Biochemist: The target is a probable ketosteroid isomerase from Cyanophyceae: MILKKNMSIETTISEYYNSLAAMNPQGWLDSLAEDAAIYDPVGKPALNPEKDSEKLFTILTKFYSKFEIERESLFIVNHEAAVKWKMTVISKNGKEANAEGITTFKLNEAGKITEVKAYWDENQLKSQLM

The starting antibody Fv, numbered sequentially along its heavy (H:) and light (L:) chains, is: VH: QVQLQQSGAELVKPGASVKLSCKASGYTFDDGPKYWVKQRPGQGLEWIGEIRSDERKNNFNEKFKSKATLTVDKSSSTAYMQLSSLTSEDSAVYYCTRFVFGMYWGQGTLVTVSA VL: DIQMTQSPASLSVSVGETVTITCRASENIYDAVAWYQQKQGKSPQLLVYALFILADGVPSRFSGSGSGTQYSLKINSLQSEDFGSYYCQHVGEDPTTFGGGTKLEIK

Structural biologist: Every structure and binding effect here is computed rather than measured.

Biochemist: H:V100 rests against the target's K62, and L:N28 hydrogen-bonds to its K55 through the backbone. Is H:V100W/L:N28E predicted to gain affinity?

Structural biologist: No, predicted affinity falls. No reliable pose emerges, so I can only speculate that tryptophan is too bulky beside K62.

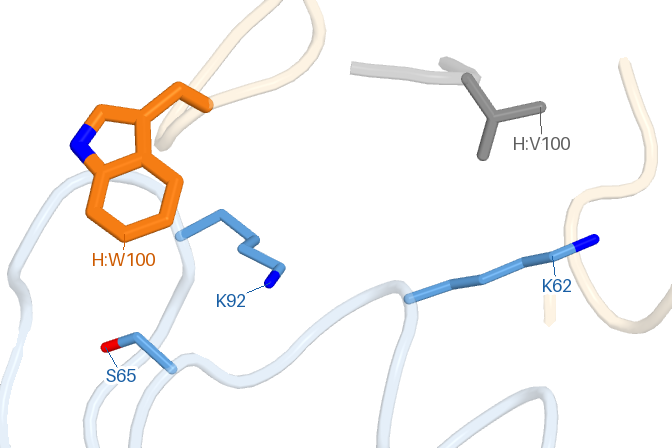
H:V100W overlaid on the parent pose near K62, S65 and K92, with the old side chain gray, the new one orange and target residues blue. Throughout, dashed lines are the polar contacts of just the one model drawn; a bond that most other predictions lack is treated as absent in the text.

Biochemist: L:A55 grazes N93, while L:V91 contacts K62 and F63, with a backbone hydrogen bond to K62. Does L:A55K/L:V91T bring stronger predicted binding than the parent sequence?

Structural biologist: No, modelled binding weakens sharply, and the pose is uncertain. Adding a lysine near the target's K92 and K95 may be unfavorable, but either edit could be responsible.

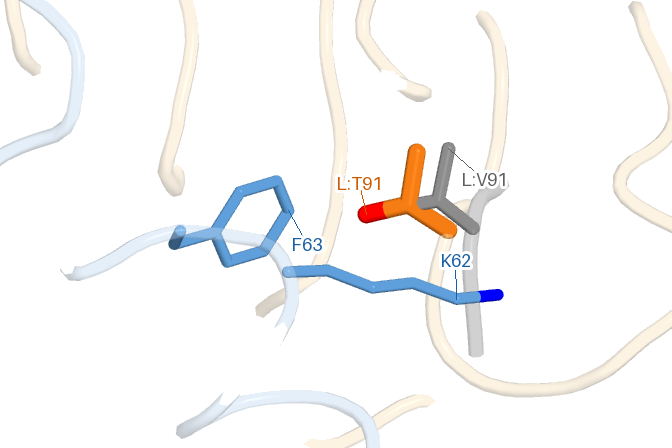
L:V91T overlaid on the parent pose beside K62 and F63.

Biochemist: H:F99 leans on K92, and L:G92 just brushes K55 and T58. What does H:F99D/L:G92I do to target engagement?

Structural biologist: Much stronger engagement is predicted, so this becomes the parent sequence. L:I92 packs against K55 and I59, plausibly filling space that glycine leaves empty. H:D99 hardly reaches K92, though its charge may suit this lysine-rich surface. K55 trades its bonds with L:E27 and L:N28 for a salt bridge to L:E93.

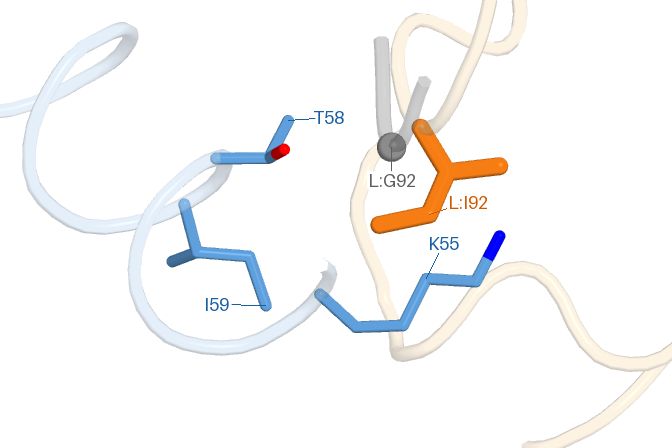
L:G92I with K55, T58 and I59.

Biochemist: L:A32 and L:A50 both sit against F63. Is L:A32F/L:A50Y predicted to strengthen or weaken binding?

Structural biologist: It is predicted to weaken it greatly, with no dependable pose. These alanines probably leave room for F63 that the larger rings would occupy.

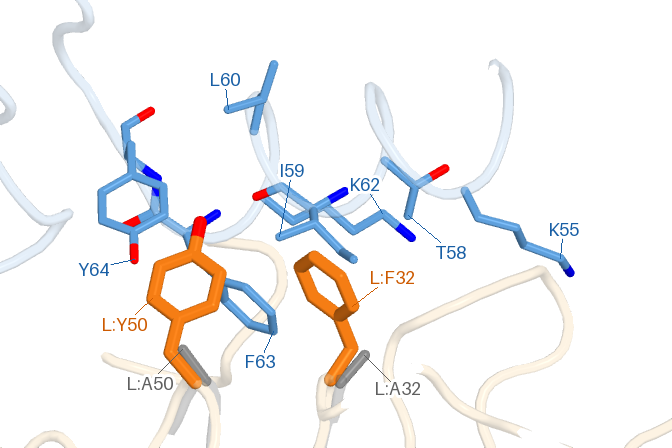
L:A32F/L:A50Y overlaid on the parent pose, with target residues including I59, F63 and Y64.

Biochemist: In CDR-H3, H:F101 touches F63 and K92, while H:G102 has no steady contact. Is H:F101Y/H:G102A a gain-of-affinity mutant?

Structural biologist: No, predicted affinity drops steeply, and the mutant cannot be placed confidently. The hydroxyl may be awkward to bury, or the loop may need glycine's flexibility.

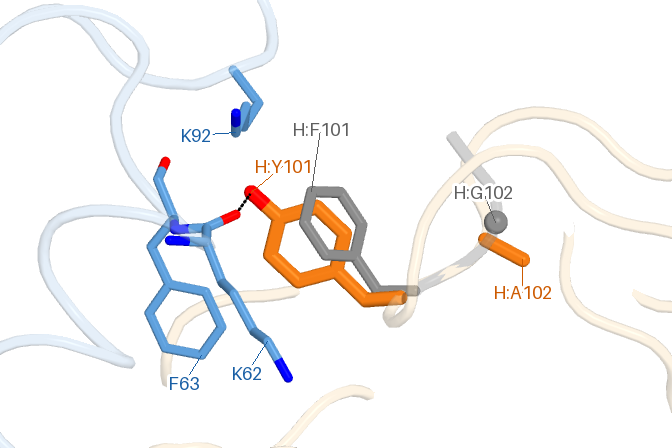
H:F101Y/H:G102A near K62, F63 and K92.

Biochemist: L:A50 meets F63, and L:F52 lies on K126 and L129. Should L:A50I/L:F52M bind more strongly than the parent sequence?

Structural biologist: No, computed binding weakens. L:I50 touches F63 and K126, while L:M52 contacts N123 and K126 but misses L129. L:Y49 loses F63 and K92, and L:D31 ends up near the like-charged E122. Extra bulk at L:50 may displace its neighbors.

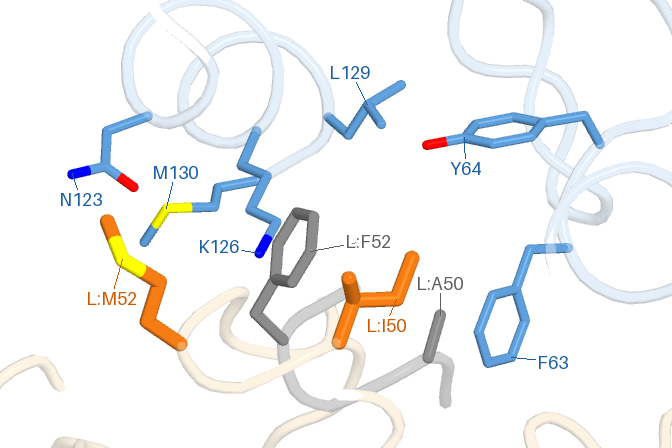
L:A50I/L:F52M with target residues including F63, N123, K126 and L129.

Biochemist: The framework residue L:Y49 touches F63, K92 and N93, hydrogen-bonding to S91, N93 and the backbone of K92 and N93. L:I53 contacts Y64, S91 and L129. How does L:Y49V/L:I53F affect engagement?

Structural biologist: Predicted engagement is far weaker. L:V49 keeps only F63, L:F53 touches only N93, and L:L54 loses its backbone bonds to N93 and K95. Valine has neither tyrosine's reach nor its hydroxyl, which likely contributes.

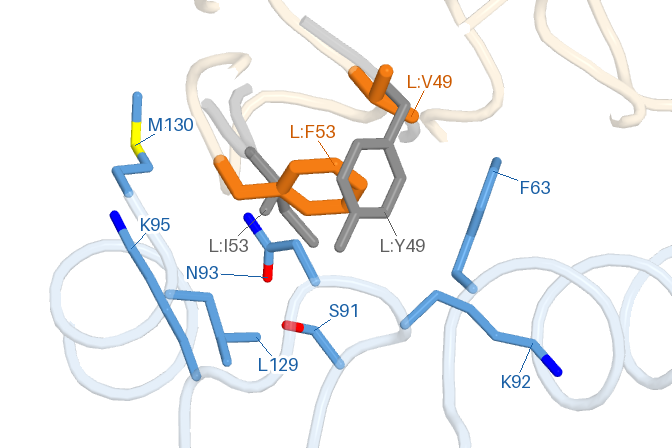
L:Y49V/L:I53F with target residues including F63, S91, K92, N93 and L129.

Biochemist: H:V100 rests on K62, and L:T96 makes no lasting contact. Would H:V100G/L:T96Y strengthen or weaken binding?

Structural biologist: It is predicted to strengthen it, and both edits join the parent sequence. H:G100 makes a backbone hydrogen bond to K62, and L:Y96 both packs against and hydrogen-bonds to that lysine, although L:V91 loses its own bond there. Removing the valine side chain may let K62 approach the loop backbone.

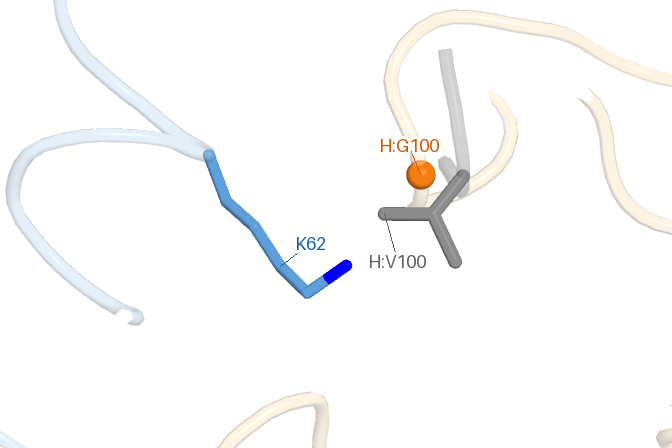
H:V100G beside K62.

Biochemist: L:D31 skims K44, and L:Y49 holds F63 and the S91–N93 stretch. Does L:D31P/L:Y49W gain affinity?

Structural biologist: No, modelled affinity is much lower, and the pose shifts. L:P31 meets I59 and F63, but L:W49 retains only F63, and L:Y30 loses its bond to D52. Aromatic bulk seems not to replace tyrosine's hydrogen bonds, though proline may also distort CDR-L1.

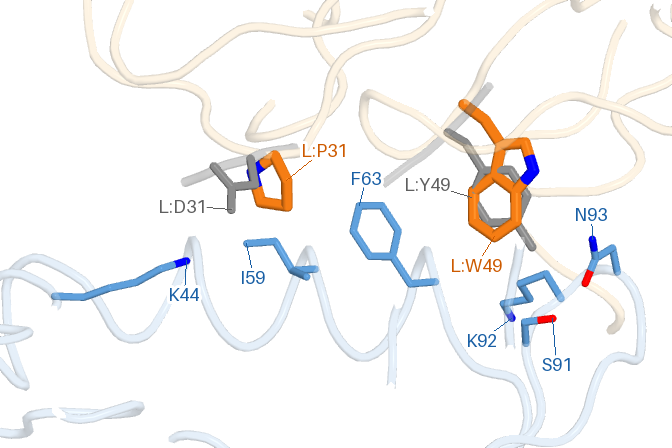
L:D31P/L:Y49W with K44, I59, F63, S91, K92 and N93.

Biochemist: H:F101 and L:A50 each contact F63. Does H:F101N/L:A50Y give stronger binding than the parent sequence?

Structural biologist: No, predicted binding weakens greatly. H:N101 has no steady contact, while L:Y50 reaches I59, F63 and Y64. H:M103 loses K92, and L:I53 loses Y64. A new ring at L:50 apparently cannot compensate for the one removed, and may itself crowd the site.

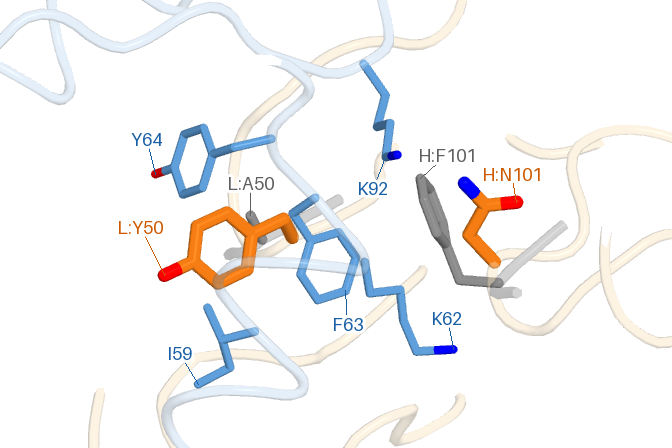
H:F101N/L:A50Y with I59, K62, F63, Y64 and K92.

Biochemist: L:I53 lies against Y64 and L129, and L:I92 against K55 and I59. What do you predict for engagement with L:I53Y/L:I92W?

Structural biologist: Probably far weaker engagement. Without a trustworthy pose, contacts cannot explain it, but either ring may be too large for a space that suits isoleucine.

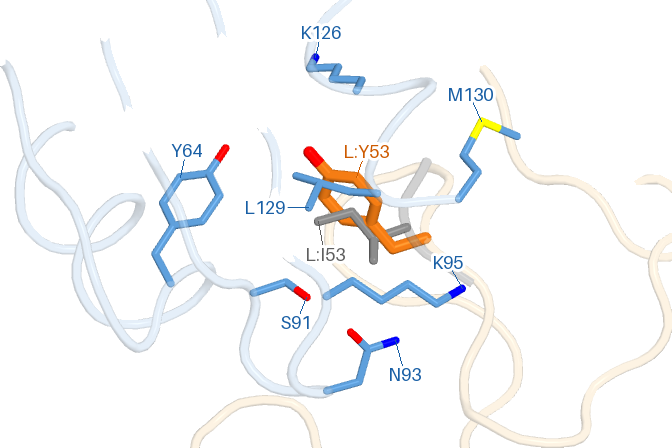
L:I53Y with target residues including Y64, S91 and L129.

Biochemist: L:D56 hydrogen-bonds to N93, as L:Y96 does to K62. Is L:D56G/L:Y96S expected to strengthen or weaken binding?

Structural biologist: Neither; predicted binding stays about the same, and the parent sequence stands. Both new residues only graze their partners, but L:V91 regains its backbone bond to K62, perhaps compensating. Neither original side chain looks essential.

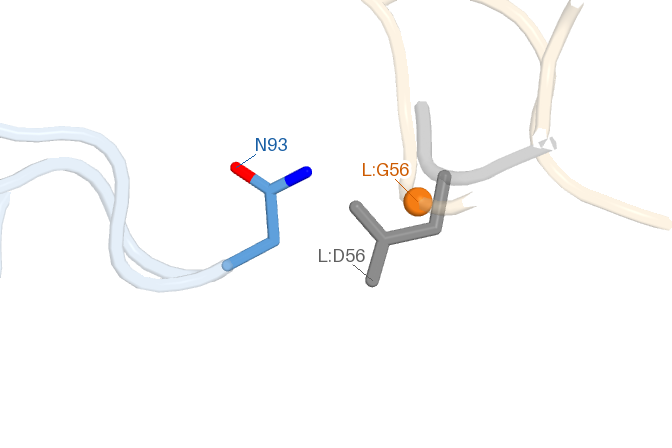
L:D56G beside N93.

Biochemist: L:Y30 hydrogen-bonds to D52 and lies along K55, while L:I53 touches Y64 and L129. Is L:Y30F/L:I53M a gain-of-affinity mutant?

Structural biologist: No, computed affinity declines. L:F30 contacts K55 and I59 but has no hydroxyl for D52, and L:M53 touches S91 and L129 without Y64. Hydrogen bonds from L:Y49 to S91, L:L54 to K95 and L:D56 to N93 also disappear, so the cost may be shared.

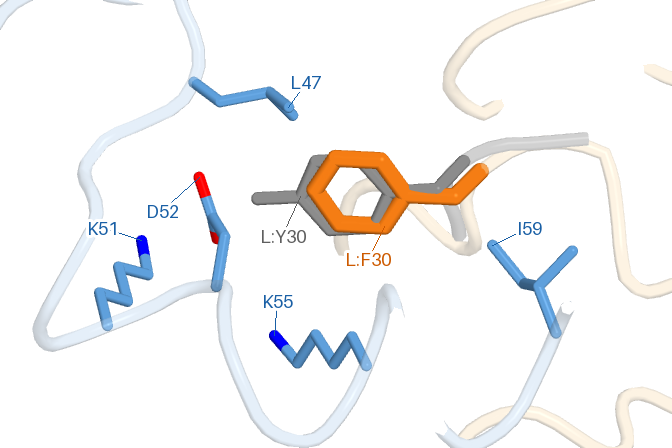
L:Y30F with L47, K51, D52, K55 and I59.

Biochemist: H:K57 in CDR-H2 has no steady contact, and L:V91 packs against K62 and F63. Does H:K57E/L:V91S bring stronger binding than the parent sequence?

Structural biologist: Yes, stronger binding is predicted, and both edits are kept. L:S91 makes a backbone hydrogen bond to K62, while L:Y96 stops packing against it. H:E57 has no steady contact either, so any benefit may be long-range attraction to the lysines. Threonine at L:91 came with a different partner edit, so its poorer result says little about serine's role.

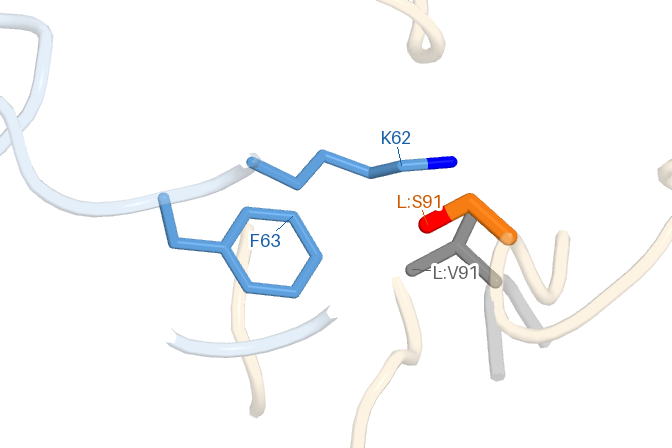
L:V91S beside K62 and F63.

Biochemist: Which design comes out best overall?

Structural biologist: That last mutant, carrying H:K57E/H:F99D/H:V100G/L:V91S/L:G92I/L:T96Y. It has a confidently modelled interface and is predicted to bind far better than the start: VH: QVQLQQSGAELVKPGASVKLSCKASGYTFDDGPKYWVKQRPGQGLEWIGEIRSDERENNFNEKFKSKATLTVDKSSSTAYMQLSSLTSEDSAVYYCTRDGFGMYWGQGTLVTVSA VL: DIQMTQSPASLSVSVGETVTITCRASENIYDAVAWYQQKQGKSPQLLVYALFILADGVPSRFSGSGSGTQYSLKINSLQSEDFGSYYCQHSIEDPYTFGGGTKLEIK

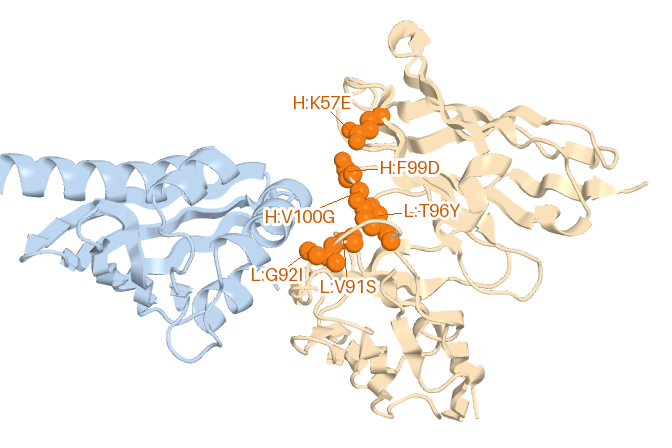
The final complex, with the target pale blue, the binder pale orange and side chains that differ from the start as orange spheres.

Biochemist: What does this target want from a binder?

Structural biologist: The edits came in pairs, so individual roles remain inferences. Around the target's F63, the predictions favor phenylalanine at H:101 and small side chains at L:32 and L:50. They favor tyrosines at L:49, for the S91–N93 loop, and at L:30, for D52. Isoleucine suits L:92, against K55, T58 and I59, while L:F52 and L:I53 cover L129.

K62 appears best served by small residues making backbone hydrogen bonds, at H:100 and L:91. Acidic residues seem welcome, with L:E93 pairing with K55, while L:56 and L:96 look tolerant. The predictions argue against enlarging the residues around F63, putting large rings at L:53, L:92 or H:100, and removing the hydroxyls of L:Y30 and L:Y49.